Side-chain requirements of a minibinder for a Drosophila daywake-like protein

A surface that mixes aliphatic and aromatic side chains with charged residues and open backbone groups poses a double problem: a binder must fit the nonpolar parts while compensating any polar group that it strips of water. The site considered here, on the circadian clock-controlled protein daywake-like from Drosophila, was of this kind. All structures and binding effects described below were computed, and none was measured.

Target sequence: MSFIKYSLNFLLLATLCKAFPEEVQKCHFGDEKCLVDSMNYVIKHYRKGIPEIGVKPIDVVDIADLNLVGHAITSTWININLTNQINYGFENTTITSVQGFNKDPTATHLNISGHIPVLIHKGFFKAVGQIYLVKANLSGISLSEFQNLKFTLKLKSIIEFRNNKRYLKIYELTPIVKISRWVIWMEDLFTENSDMTIIVNRIFNDNWLEIWNEWEPTILNSFSGVFLGLIKDVFDKVSYDDLFLPDSEDKLT

Starting binder, 94 residues: SSDETAKAFARIFYEIAIDYIDGNLPDDEEIRRHRRELRRLVESVRNPEDLDRFLEGLAEVAASNPLYGKFQNFVGALGAIFAAHDGILVTASN

The two are predicted to dock like this:
């Protein structure tokens, strides 16, 4: 028997099984410490993702284009397009708590908590608007740093059956986020770095907490989409039971 | 509170306006009058309705003289964001 025969058989078996990576530890249902350790192992060693199981790349995260439209009563409106959006820094996440991933995940609250030392957002914006008689047309590059970002993700889900396997369907993700600092930087507000760009950058950074408190609901809504986009494919591609160790112990009681 | 938030944002817009004027506009009587009017408006802000009146007054000053140029565009965008704040709808474009 040649070494080639064994190598060919092993390769064929690997391609047919679509195996969960052996290096990634599976946990028993509800084993919160194991789940934290396993998720942190994936974050540290698989920053480019694991496409076979729906883990997306986390080192550079592309964000869908957004349109923000607002109107007020008195000839006041705004239209903002956010494009070429990218997040950096998710690869430095530490998961601190994982709760509710029991055998029946719908019987409990599903929570994932963690910490990101620095989350960076970069994007292009174009804003067209009007307040009373004053029209606006401006664009620029926005760079944000969210420092010491602590999150808790609260997940709502149902079980969906396919081929006698149960799949966890996440239909809502509610983030709770705390930061120690928001650094705001804008470039090319008027197609060049003008005195106005310098003034706005200084004053917005001096008053970042007031701006954060006013816009937090909108910012968290954006974070909800980003976090959900990173995690939902895992649960869509792998049945819930296949993410965990099988129950090998037969309870006669 | 909402009242303290309104005062804080009125002060932010006022500081931006004064820094722009001091760095970009001549020290003449019209410009000094605009500085005094903006100061009067910002000092009168006590609540969100007063912030809306301040933003309207700021827009009127910005529109009154072509030398306000880029400041006018900034007032238009940021003023509209704050005035339309409760009605903002967010949609994915793709």
């Amino acid at each position: 028997m040649s070494f080639i025969k064994y190598s060919l058989n092993f390769l064929l078996l690997a391609t047919l099984c679509k195996a969960f990576p052996e290096e990634v530890q599976k946990c028993h249902f509800g084993d919160e410490k194991c789940l934290v350790d396993s998720m942190n192992y994936v974050i540290k060693h698989y920053r480019k993702g694991i496409p076979e199981i729906g883990v997306k790349p986390i080192d550079v995260v592309d964000i869908a284009d957004l349109n923000l439209v607002g109107h007020a009563i008195t000839s006041t409106w705004i239209n903002i397009n956010l494009t070429n959006q990218i997040n950096y820094g998710f690869e430095n996440t530490t998961i601190t708590s994982v709760q509710g991933f029991n055998k029946d995940p719908t019987a409990t609250h599903l929570n994932i908590s963690g910490h990101i030392p620095v989350l960076i957002h970069k994007g292009f914006f174009k804003a067209v608007g009007q307040i009373y008689l004053v029209k606006a047309n401006l664009s620029g590059i926005s760079l944000s740093e969210f420092q010491n970002l602590k999150f808790t993700l609260k997940l709502k889900s149902i079980i969906e059956f396919r081929n006698n396997k149960r799949y966890l369907k996440i239909y809502e993700l509610t983030p709770i986020v705390k930061i120690s600092r928001w650094v705001i930087w804008m470039e090319d507000l008027f197609t060049e770095n003008s005195d106005m760009t310098i003034i706005v950058n200084r004053i917005f950074n001096d008053n970042w907490l007031e701006i954060w408190n006013e816009w937090e609901p909108t910012i968290l809504n954006s974070f909800s989409g980003v976090f959900l986009g990173l995690i939902k494919d895992v649960f869509d591609k792998v049945s819930y039971d296949d993410l965990f160790l099988p129950d090998s112990e037969d309870k006669l009681t | 509170s909402s009242d303290e938030t309104a005062k804080a944002f009125a002060r932010i817009f006022y500081e931006i306006a004064i820094d722009y004027i001091d760095g970009n506009l001549p020290d003449d009587e019209e410009i000094r009058r605009h500085r005094r009017e903006l100061r009067r408006l910002v000092e009168s802000v006590r609540n969100p309705e007063d912030l809306d009146r301040f933003l309207e007054g700021l827009a009127e000053v910005a529109a009154s003289n072509p030398l306000y140029g880029k400041f006018q565009n900034f007032v238009g965008a940021l003023g509209a964001i704050f005035a339309a704040h409760d009605g903002i709808l967010v949609t994915a474009s793709n």

In the starting model, binder helices 1 and 4 supplied most of the side-chain contacts, and a strand near the C terminus paired with a target strand. Each candidate was compared with the current lead, initially the starting design.

(1) With isoleucine in place of Phe74 and valine in place of Ile81, the binder was predicted to bind far more weakly. In helix 4, Phe74 had rested against target Met196 and Val200, and Ile81 against Ile78, Ile80 and Trp215. No reliable binding geometry emerged. Loss of nonpolar volume was a plausible cause, although the two substitutions could not be separated.

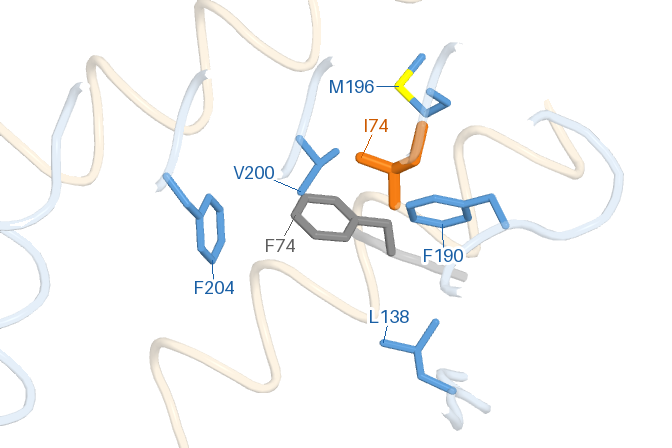
Isoleucine (orange) in place of binder Phe74 (gray), with target Leu138, Phe190, Met196, Val200 and Phe204 (blue). The close-ups each come from a single predicted structure, whose polar contacts are dashed; the discussion ignores those that don't recur across predictions.

(2) Aspartate in place of Phe71 gave a candidate predicted to bind more weakly. This helix 4 ring had contacted target Met196, and the variant could not be placed with confidence. A carboxylate, being costly to dehydrate, was probably a poor partner for methionine.

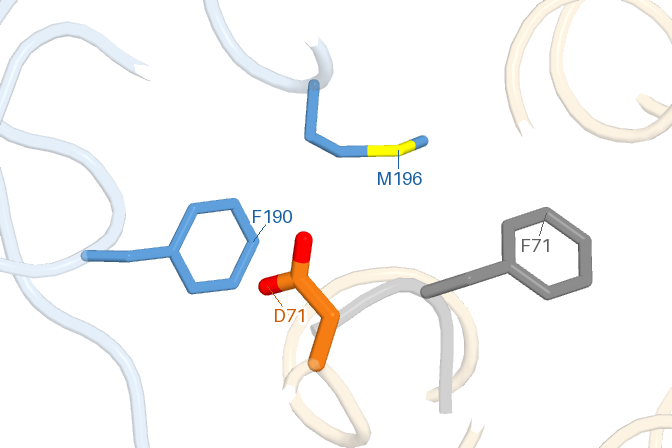
Aspartate in place of binder Phe71, overlaid on the earlier pose, with target Phe190 and Met196.

(3) Alanine in place of Ile12 weakened predicted binding. The isoleucine, in helix 1, had lain against target Asn207. The new complex was uncertain, but a lone methyl group may have been too short to reach the target helix.

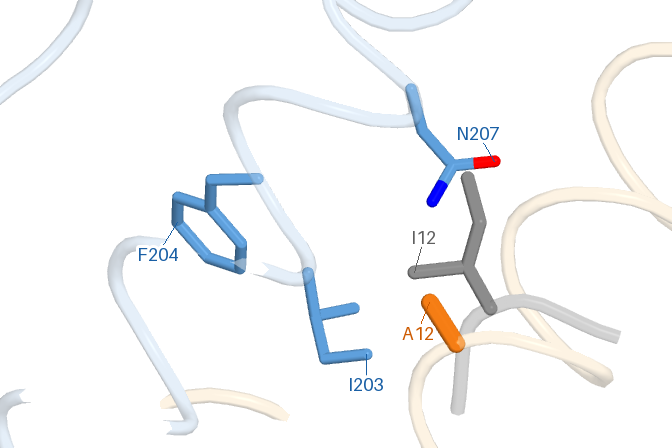
Alanine in place of binder Ile12, with target Ile203, Phe204 and Asn207.

(4) The candidate carrying glutamine in place of His85 was predicted to bind much more weakly. From the loop after helix 4, histidine had both touched and hydrogen-bonded to target Glu214. Glutamine can also donate hydrogen bonds, yet yielded no dependable model, suggesting that this ability alone was insufficient.

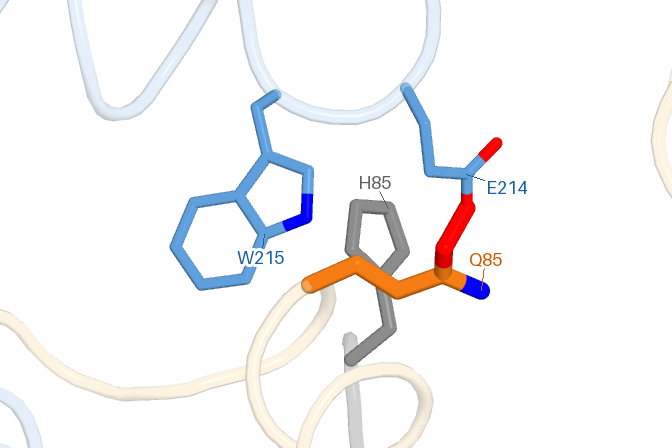
Glutamine in place of binder His85, with target Glu214 and Trp215.

(5) Leucine in place of Asn73, together with tyrosine in place of Gly76, led to weaker predicted binding. In helix 4, Asn73 had hydrogen-bonded to the backbone of target Asn137, while Gly76 had grazed Gln130, Ile131, Val134 and Ala136. A leucine side chain cannot make that bond, and tyrosine may have crowded the site, but the pose was unresolved and neither effect was isolated.

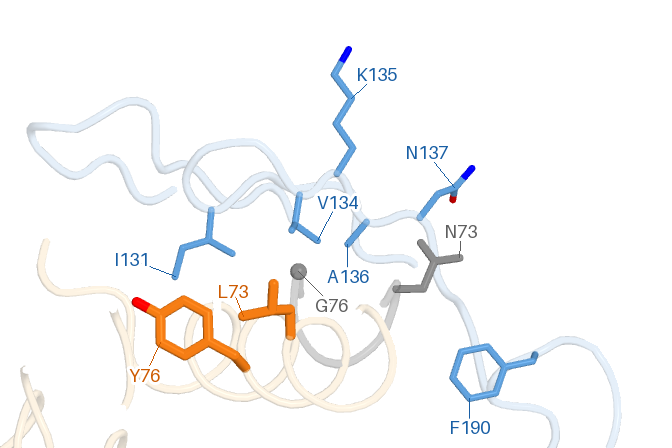
Leucine and tyrosine in place of binder Asn73 and Gly76, overlaid on the earlier pose, with target Ile131, Val134, Ala136, Asn137 and Phe190.

(6) With tryptophan in place of Glu15, the design was expected to bind far more weakly. The helix 1 glutamate had only brushed target Ile203, and the variant had no trustworthy placement. So marginal a contact did not explain so large a loss.

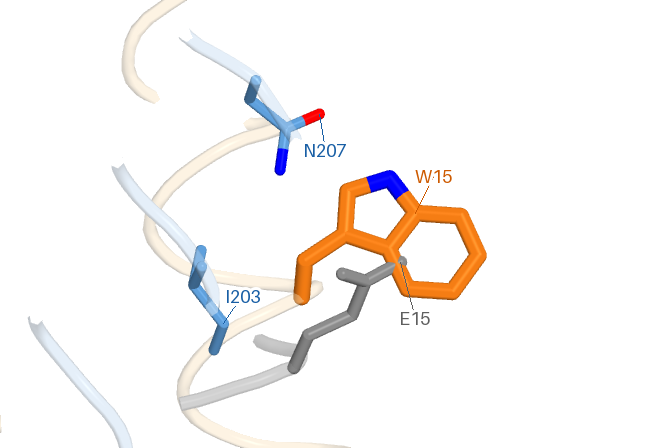
Tryptophan in place of binder Glu15, with target Ile203 and Asn207.

(7) Leucine in place of Ala84 produced a binder predicted to bind more weakly. At the end of helix 4, alanine had fitted against target Gly70 and His71. There may have been little room for a larger group, although the resulting model was too uncertain to show this.

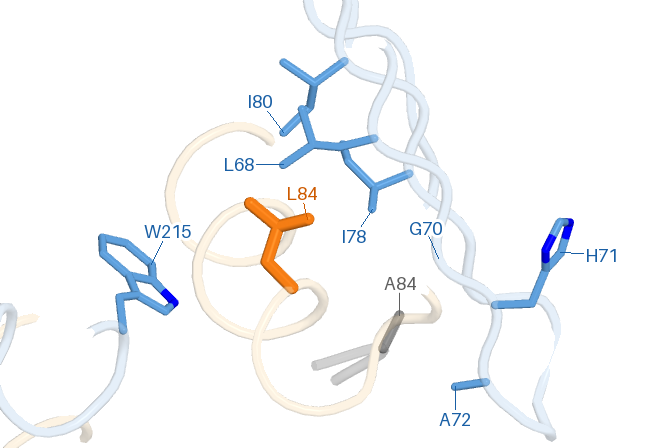
Leucine in place of binder Ala84, overlaid on the earlier pose, with target Gly70, His71, Ile78 and Trp215.

(8) With glutamate in place of Lys70, the candidate was predicted to bind far more tightly, and it became the current lead. The helix 4 lysine had formed a salt bridge with target Glu192. Glutamate kept the contact with target Phe190 and accepted hydrogen bonds from the backbone of Thr191, Glu192 and Asn193 and from the Thr191 side chain. A loop offering several donors suits a carboxylate, and these bonds apparently outweighed both the nearby negative charge of Glu192 and a lost salt bridge between binder Asp19 and target Arg202.

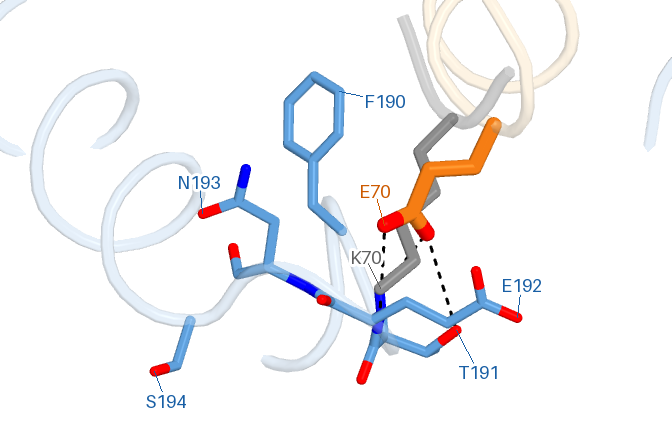
Glutamate in place of binder Lys70, with target Phe190, Thr191, Glu192 and Asn193.

(9) Tryptophan in place of Asp19 and leucine in place of Ile88 together weakened predicted binding. In helix 1, Trp19 added target Asp195 to existing contacts with Met196 and Ile199, while Leu88, in the loop before the strand, reached Val69 as well as Leu68. However, binder Ala59 and Gln72 parted from target Val134, so the local gains may have cost fit elsewhere.

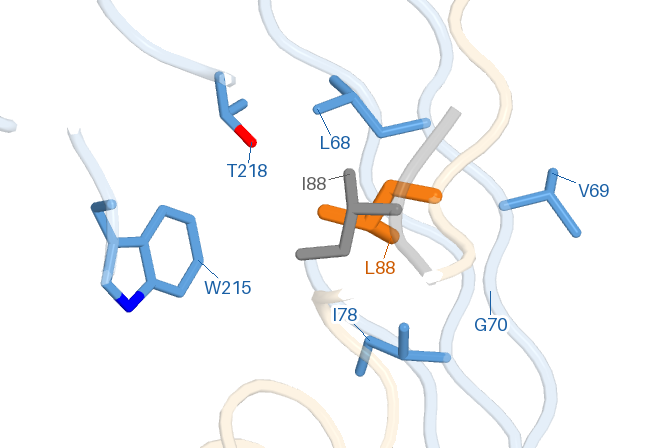
Leucine in place of binder Ile88, with target Leu68, Val69, Trp215 and Thr218.

(10) A candidate with valine in place of Leu78 and glutamate in place of Ile88 was predicted to bind more weakly. Leu78, in helix 4, had reached target Phe204, whereas valine held no persistent contact. Glu88 gave up target Leu68 and merely skimmed Val69, Gly70 and His71. Either loss of nonpolar packing could have contributed.

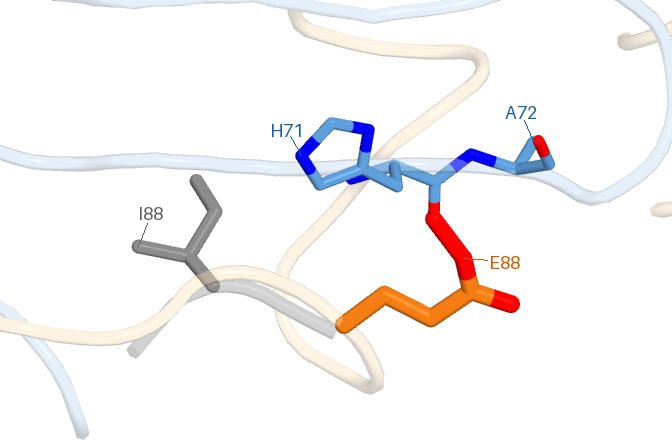
Glutamate in place of binder Ile88, with the earlier binder overlaid on the new pose beside target His71 and Ala72.

(11) Leucine in place of Ile81 gave a design predicted to bind more tightly, and it joined Glu70 in the current lead. Both isomers contacted target Ile78, Ile80 and Trp215, so the partners alone did not explain the gain. Leucine branches farther from the backbone, which may have suited this cluster or the binder's own helix better.

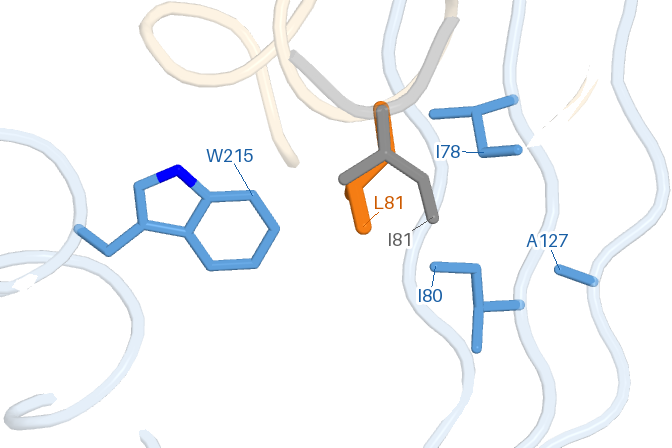
Leucine in place of binder Ile81, with target Ile78, Ile80, Ala127 and Trp215.

(12) With tryptophan in place of Ile16 and tyrosine in place of Phe74, predicted binding was far weaker. Ile16, in helix 1, and Phe74 had converged on target Val200, with Phe74 also meeting Leu189 and Phe190. No credible complex was obtained. The bulk of the indole or burial of the tyrosine hydroxyl might each have disturbed this nonpolar region.

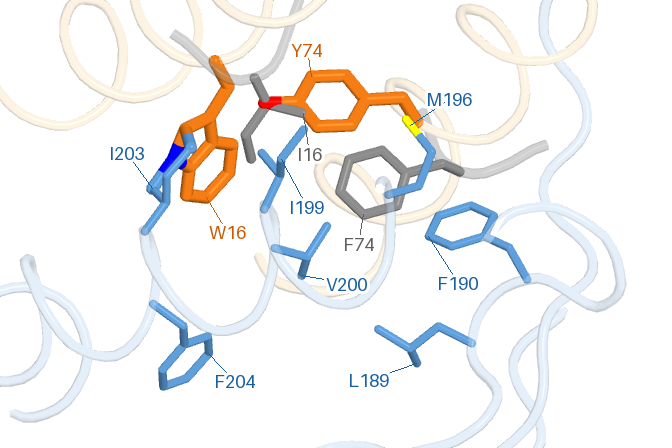
Tryptophan and tyrosine in place of binder Ile16 and Phe74, with target Leu189, Phe190, Val200 and Ile203.

(13) Methionine in place of Phe9 left predicted binding essentially unchanged, and the current lead kept phenylalanine. From helix 1, both side chains lay against target Glu210, Ile211 and Glu214. A flexible nonpolar chain apparently covered this patch about as well as a ring.

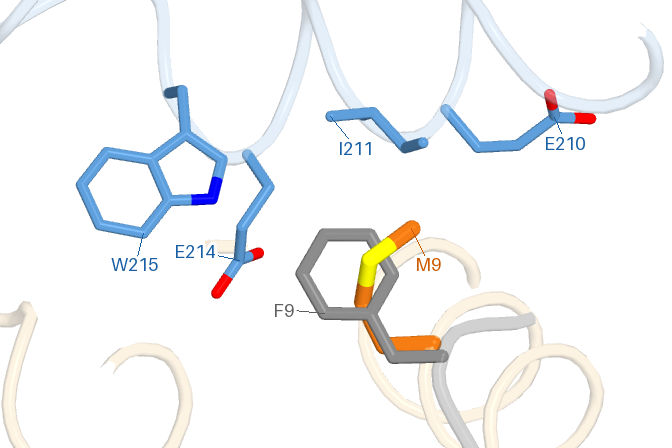
Methionine in place of binder Phe9, with target Glu210, Ile211, Glu214 and Trp215.

(14) The binder with leucine in place of Ile16 was predicted to bind far more weakly. Leucine retained target Val200 and added Met196 and Ile203, but binder Ile12 lost target Ile203 and Phe204, and binder Asp19 lost Met196. The altered branching may have unseated its neighbours along helix 1.

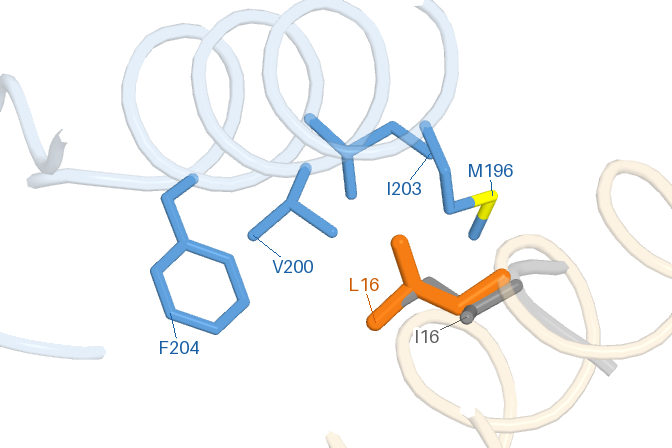
Leucine in place of binder Ile16, with target Met196, Val200, Ile203 and Phe204.

(15) Phenylalanine in place of Leu78, combined with arginine in place of His85, yielded a candidate predicted to bind more tightly, and both entered the current lead. Leucine had by now made only glancing contact with target Leu138, Leu189 and Phe204, whereas the larger ring engaged these and Met186. Arg85 stayed against target Glu214 and Trp215 without the histidine's hydrogen bond. Fuller nonpolar packing and a positive charge near Glu214 were both plausible benefits, but neither was tested alone.

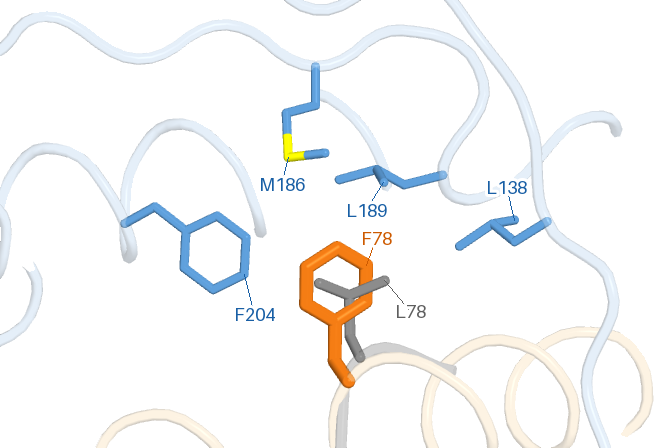
Phenylalanine in place of binder Leu78, with target Leu138, Met186, Leu189 and Phe204.

(16) With leucine in place of Tyr20 and phenylalanine in place of Arg85, the design was predicted to bind much more weakly. Tyr20, in helix 1, had covered target Phe190 and Met196, and Arg85 had adjoined Glu214 and Trp215. The variant's position remained undefined. Losing the tyrosine ring, or setting a nonpolar ring beside the glutamate, could have been responsible.

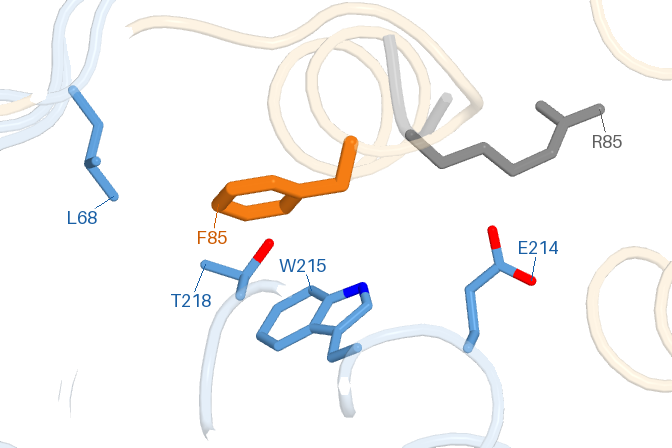
Phenylalanine in place of binder Arg85, with target Leu68, Glu214, Trp215 and Thr218.

The best design overall was candidate 15, which carried Glu70, Phe78, Leu81 and Arg85. Its interface was modelled with confidence, and it was predicted to bind far more tightly than the starting design.

Final binder: SSDETAKAFARIFYEIAIDYIDGNLPDDEEIRRHRRELRRLVESVRNPEDLDRFLEGLAEVAASNPLYGEFQNFVGAFGALFAARDGILVTASN

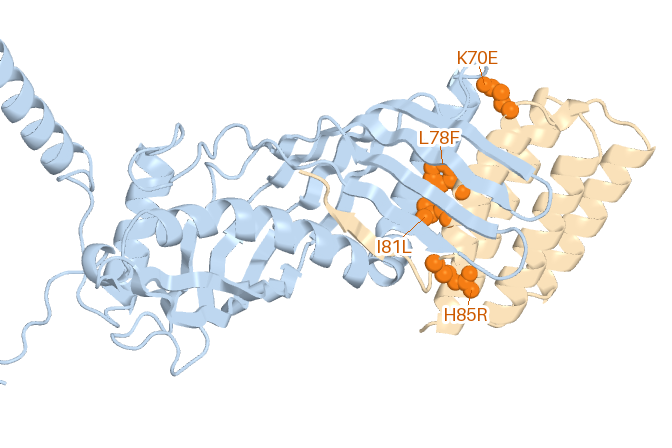
The final complex, with the target pale blue, the binder pale orange and side chains that differ from the start as orange spheres.

Taken together, the predictions favored a nonpolar face on binder helix 4, flanked by polar contacts. Glutamate at position 70, bonding to the target loop around Thr191, gave the clearest single gain. Leucine was preferred to isoleucine at 81, against target Ile78, Ile80 and Trp215, while phenylalanine at 78 and arginine at 85 were favored as a pair. Phe71 and the small Ala84 were best retained, as were Asn73, Phe74 and Gly76, although these last were changed only alongside other positions.

On binder helix 1, the predictions favored isoleucine at 12 and 16 and accepted phenylalanine or methionine at 9. Support for binder Tyr20 and the loop residue Ile88 came only from paired substitutions, and the backbone pairing with target Asp65, Asn67 and Val69 persisted without being tested. The models argued against carboxylates facing nonpolar patches, shortened packing residues, tryptophan at 15, leucine at 16 or 84, and glutamine at 85. Shape appeared to matter as much as hydrophobicity, since the same exchange of isoleucine for its isomer tightened predicted binding at 81 and greatly weakened it at 16.